# Fitting a nanobody to dephospho-CoA kinase

How can a binder satisfy exposed backbone, cover nonpolar side chains and accommodate nearby charges, all on one surface? That was the problem posed by a patch of helices and loops on dephospho-CoA kinase from Falseniella ignava. Every structure and every shift in binding described here was computed, not measured.

Target sequence: MYVVAITGGIATGKSTVTRFILELGYPVIDLDYVARQVVEVGQPCWQAIVDRFGTDILQQDQTLNRKKMGEIVFNDSDALEQLNQIMHPAIYQATLQQLAYYREEAEPLCFIDIPLLFETEENYPYDESWLIYVPENIQLERLMARDHLSKEEALQRMKQQQSIEWKKTVADRIIYNDGSFSQTYQQVRNELERIGKLITL

Starting nanobody (VHH): QVQLVESGGGLVRPGGSLRLSCAASGSISDFSRMGWYRQAPGKQRELVARISKVGITTYADSVKGRFTISRDNAKNAVYLQMNSLKPEDTAVYYCNANDLGGPPSNYWGQGTQVTVSS

Numbering runs sequentially along each chain, without an antibody scheme. Each variant was made from the best design so far, called the template, and substituted residues always belong to the binder.

## 1. G101R

Gly101 in CDR3 only grazed the target's Leu22 and Val28. The G101R variant was predicted to be a better binder than the starting design, and it became the template.

Arg101 rested against target Leu22, suggesting that its long hydrocarbon stem supplied packing that glycine could not. Elsewhere, binder Arg50 gained a salt bridge to target Glu107, while binder Pro103 and Pro104 lost some packing.

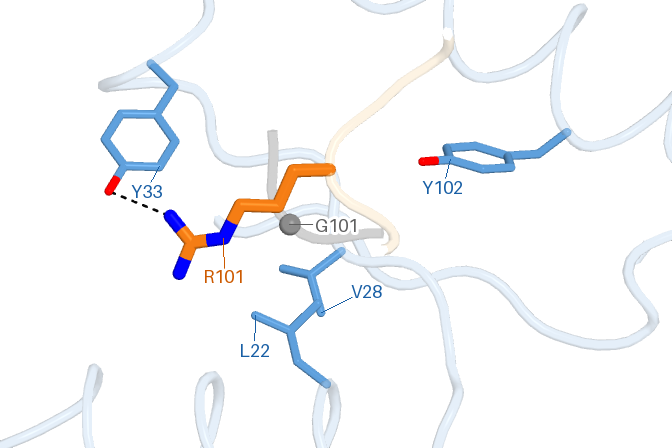
G101R is shown with the old side chain gray, the new one orange, and target Leu22, Val28, Tyr33 and Tyr102 blue. These views use one predicted model apiece and draw its polar contacts as dashes; the description keeps to bonds found in a majority of the models.

## 2. S32R+I56F+L100E+N106H

Ser32 touched target Leu22, Ile56 touched target Leu24, and Asn106 hydrogen-bonded to target Tyr101. Leu100 covered the target's Gly25–Tyr26–Pro27 loop. In summary, predicted binding moved sharply downward, and the template stayed.

The variant could not be placed reliably. Putting a carboxylate where leucine had packed was a plausible cause, but the substitutions were not separated.

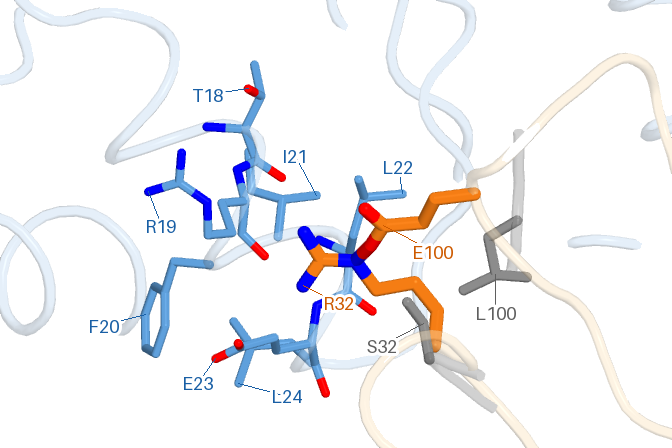
L100E and S32R are overlaid on the template's pose beside target residues Thr18 through Leu24.

## 3. S32N

Ser32 in CDR1 lay against target Leu22. The computed effect of S32N, judged against the template, was an improvement, so the template now carried S32N+G101R.

Asn32 packed against the same leucine. Binder Pro103 exchanged target Tyr101 for Gln37, and some hydrogen bonds elsewhere disappeared. These contacts did not clearly explain the gain.

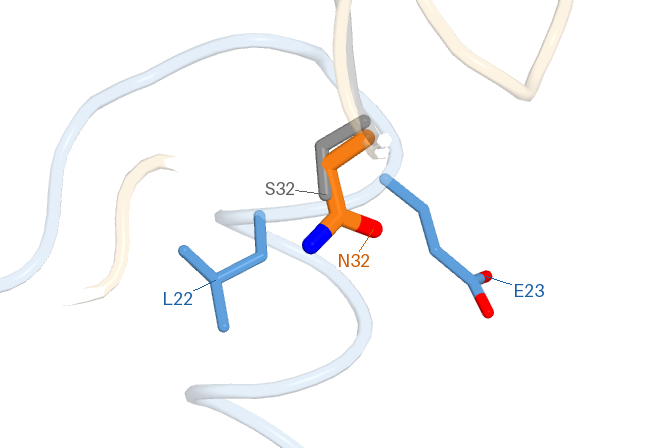
S32N is shown beside target Leu22 and Glu23.

## 4. R101G

This reversion removed the arginine that leaned on target Leu22. Think of R101G as a downgrade to modelled binding; the template kept Arg101.

Glycine merely brushed the target's Leu22, Val28 and Asp30, and neighbouring Gly102 lost its backbone hydrogen bond to target Tyr102. Arginine probably both provided packing and restrained a flexible loop.

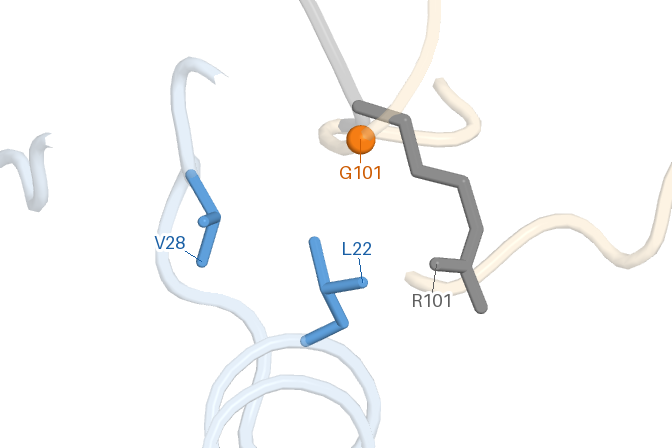
R101G is shown near target Leu22 and Val28.

## 5. N32Q+K53R+G102L+P104F

Asn32 touched target Leu22, Lys53 held target Glu23, and the Gly102 backbone bonded to target Tyr102. Pro104 had no consistent partner. With these substitutions, predicted binding suffered badly, and none was kept.

Leu102 and Phe104 reached the target's Tyr33 and Tyr101, respectively, but Gln32 lost steady contact and Arg53 scarcely met Glu23. New hydrophobic contacts apparently could not offset a looser hold on the Leu22–Glu23 segment.

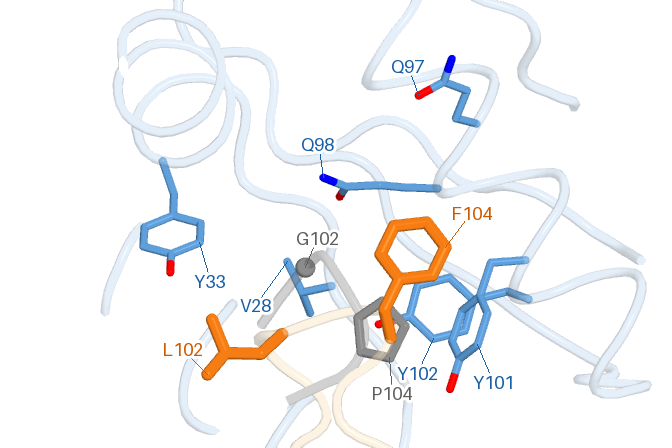
G102L and P104F are shown among target residues including Tyr33, Gln98, Tyr101 and Tyr102.

## 6. S52N

Ser52 in CDR2 hydrogen-bonded to the backbone of target Glu23 and touched target Leu24. Set against the template, the S52N variant was inferior in predicted binding and was dropped.

Asn52 bonded to the Leu24 backbone instead. Binder Val54 lost its backbone bond to Glu23, and binder Arg50 lost its salt bridge. In this template, the longer side chain may have displaced CDR2 without enough compensation.

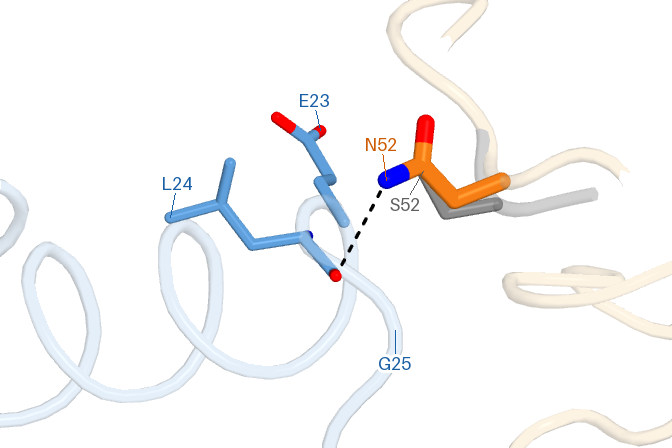
S52N is shown beside target Glu23, Leu24 and Gly25.

## 7. N106R

Asn106 in CDR3 made a hydrogen bond to target Tyr101. The N106R variant was modelled as a worse binder than the template, so asparagine stayed.

Arg106 traded that bond for a salt bridge to target Glu105. Such a pair may not repay the cost of stripping water from the charges and immobilizing a long side chain.

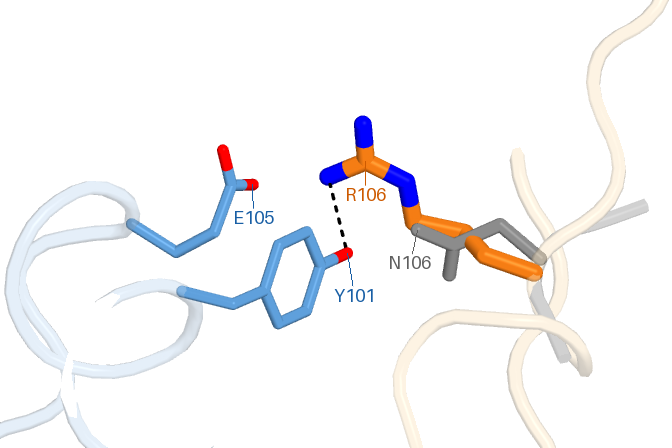
N106R is shown with target Tyr101 and Glu105.

## 8. L100R

Leu100 in CDR3 covered the target's Gly25, Tyr26 and Pro27, while its backbone paired with that of target Val28. The predicted direction of binding for L100R was steeply downward, and leucine remained.

Arg100 kept those contacts, adding a hydrogen bond to Gly25 and a salt bridge to target Glu107. However, binder Arg33 lost its bond to Gly25, and binder Arg50 its bridge to Glu107. The new arginine seemingly competed for partners that were already taken.

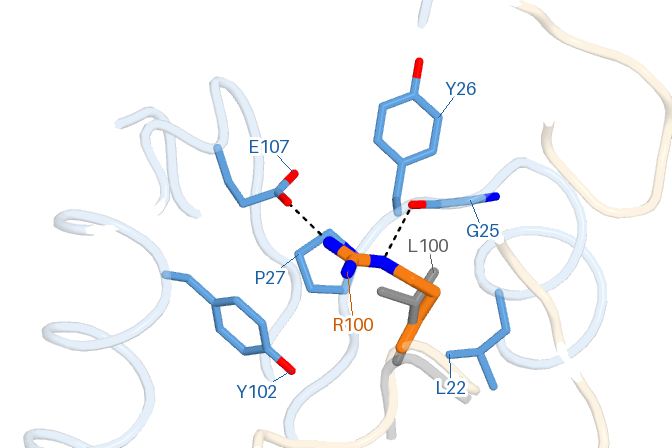
L100R is shown with target residues including Gly25, Tyr26, Pro27 and Glu107.

## 9. K53S+I56S+N98Q+P104S

In CDR2, Lys53 and Ile56 lay against target Glu23 and Leu24, respectively. In CDR3, Asn98 and Pro104 made no lasting contact. The combined effect on computed binding was a reduction, leaving the template unchanged.

Ser53 hydrogen-bonded to the Glu23 backbone but lacked lysine's packing, and the other new residues only skimmed the target. Reduced CDR2 packing was a possible cause, although no substitution could be singled out.

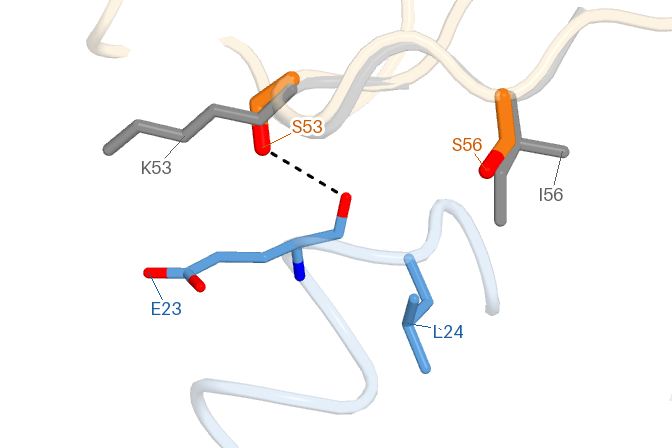
K53S and I56S are shown beside target Glu23 and Leu24.

## 10. L100G

This substitution deleted the side chain covering target Gly25 through Pro27. L100G amounted to a predicted downgrade to binding and was not carried forward.

Gly100 preserved the backbone bond to target Val28 but lost the loop packing. A new salt bridge from binder Arg101 to target Asp30 did not make up the difference, suggesting that leucine's nonpolar surface mattered in itself.

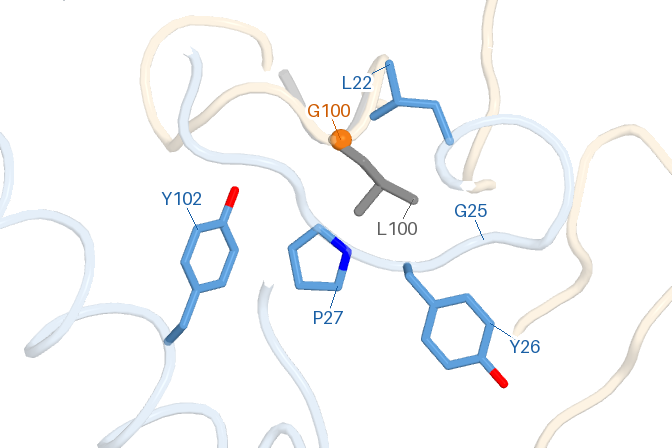
L100G is shown with target residues including Gly25, Tyr26 and Pro27.

## 11. N32D+R33Y+S52E+L100K

Arg33 in CDR1 bonded to the target's Gly25 backbone and paired with its Glu107. Binder Asn32, Ser52 and Leu100 lined the target stretch from Leu22 to Val28. Under this combination, modelled binding suffered severely, and the template stood.

No dependable binding geometry emerged. Possible causes included losing Arg33, charging position 100 and placing acids near target Glu23.

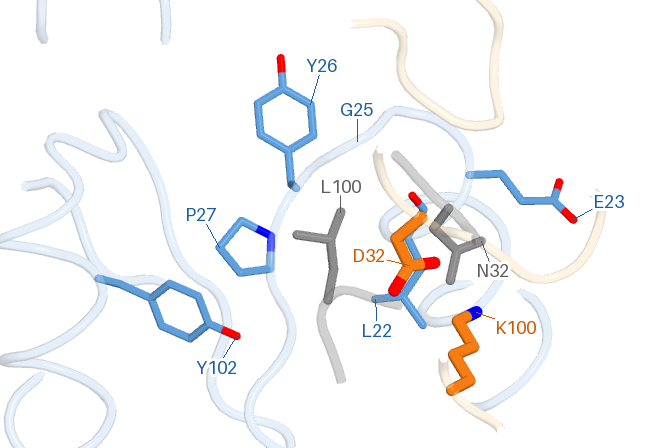
L100K and N32D are overlaid on the template's pose near target residues including Leu22, Glu23 and Pro27.

## 12. K53G

Lys53 in CDR2 met target Glu23 through both packing and a hydrogen bond between backbones. Compared with the template, K53G was far inferior in predicted binding and was discarded.

Gly53 retained the hydrogen bond but not the packing. Lysine's side chain probably contributed directly, and glycine's flexibility may have added a further penalty.

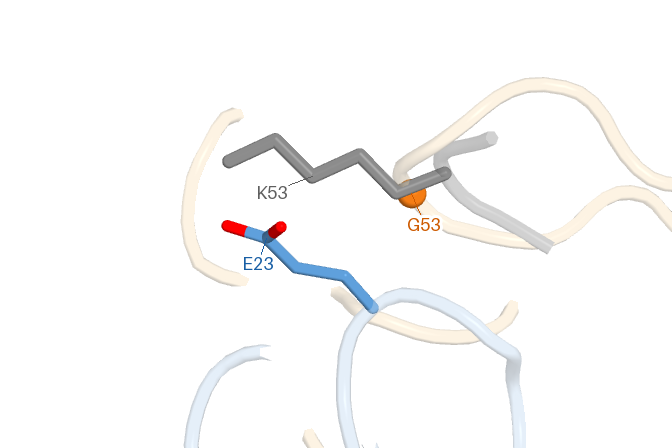
K53G is shown beside target Glu23.

## 13. L100Y

Tyrosine replaced the leucine lying across target Gly25, Tyr26 and Pro27. The L100Y variant was predicted to be a much worse binder than the template, which kept Leu100.

Its position on the target was too uncertain to assign contacts. Taken with the glycine and arginine variants, this suggested a spot suited to a medium-sized aliphatic group, with little tolerance for a rigid ring.

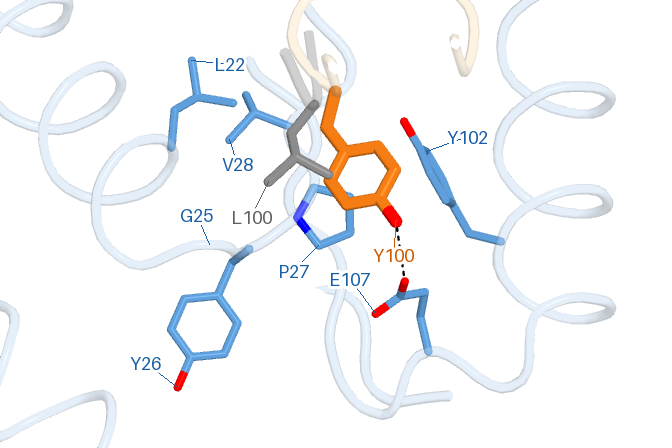
L100Y is shown with target residues including Gly25, Tyr26, Pro27 and Val28.

## 14. R101F

Arg101 in CDR3 rested on target Leu22. In short, computed binding for R101F went sharply downward, and arginine was retained.

Phe101 touched the target's Leu22, Asp30 and Tyr33, but its surroundings rearranged. Binder Phe31 replaced Asn32 against Leu22, Gly102 lost its bond to target Tyr102, and Pro103 left target Gln98. The ring may have won its contacts at the expense of the wider fit.

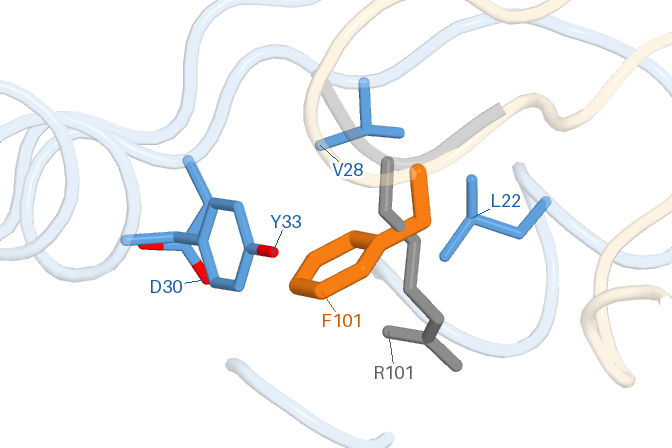
R101F is shown with target Leu22, Val28, Asp30 and Tyr33.

## 15. S52N+I56E+G102T+P104S

Ser52 bonded to the target's Glu23 backbone and, like Ile56, touched target Leu24. Gly102 bonded to target Tyr102, while Pro104 lacked a regular partner. The predicted effect on binding was an improvement, and this variant became the template.

Glu56 formed a salt bridge with target Arg189, Asn52 bonded to the Leu24 backbone, and Thr102 met target Tyr33. Ser104 made no steady contact. Binder Val54 released Glu23, and binder Arg50 lost its salt bridge. Since S52N alone had been unfavorable, its companions presumably outweighed it or changed its setting, but none was tested in isolation.

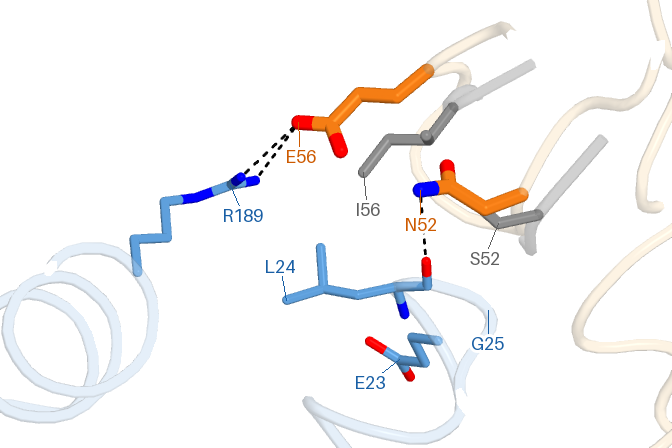
S52N and I56E are shown with target Glu23, Leu24, Gly25 and Arg189.

## What this target wants from a binder

The best design carried S32N+S52N+I56E+G101R+G102T+P104S. It was predicted to bind far better than the starting nanobody, and its interface was modelled with confidence.

Final sequence: QVQLVESGGGLVRPGGSLRLSCAASGSISDFNRMGWYRQAPGKQRELVARINKVGETTYADSVKGRFTISRDNAKNAVYLQMNSLKPEDTAVYYCNANDLRTPSSNYWGQGTQVTVSS

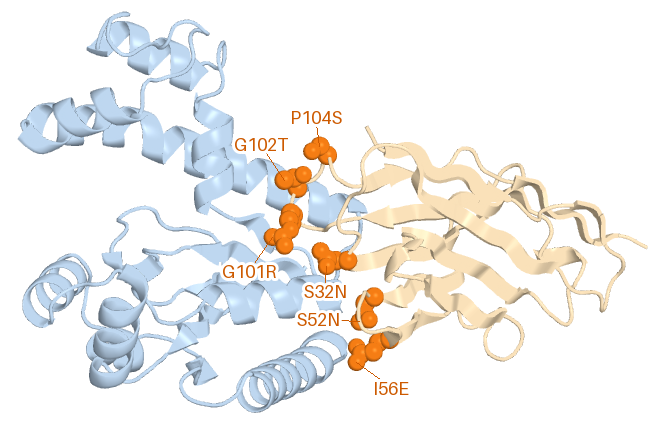
The final complex is shown with the target pale blue, the binder pale orange, and side chains that differ from the start as orange spheres.

The predictions favored a binder that followed the target from Leu22 to Val28, combining backbone hydrogen bonds with well-sized side chains. The clearest preferences were for aliphatic leucine at binder position 100, lysine at 53 along target Glu23, and long, flexible arginine at 101 against target Leu22. Small, neutral asparagine was preferred at 32 and 106. Binder Arg33 linked target Gly25 and Glu107, although it was never varied alone. Asn52, Glu56, Thr102 and Ser104 in the binder were supported only as a set.

The predictions argued against glycine at 53, 100 or 101, the aromatic rings tried at 100 and 101, and charge at 100. They also gave reason to distrust a new salt bridge or packing contact until the interactions it displaced had been considered.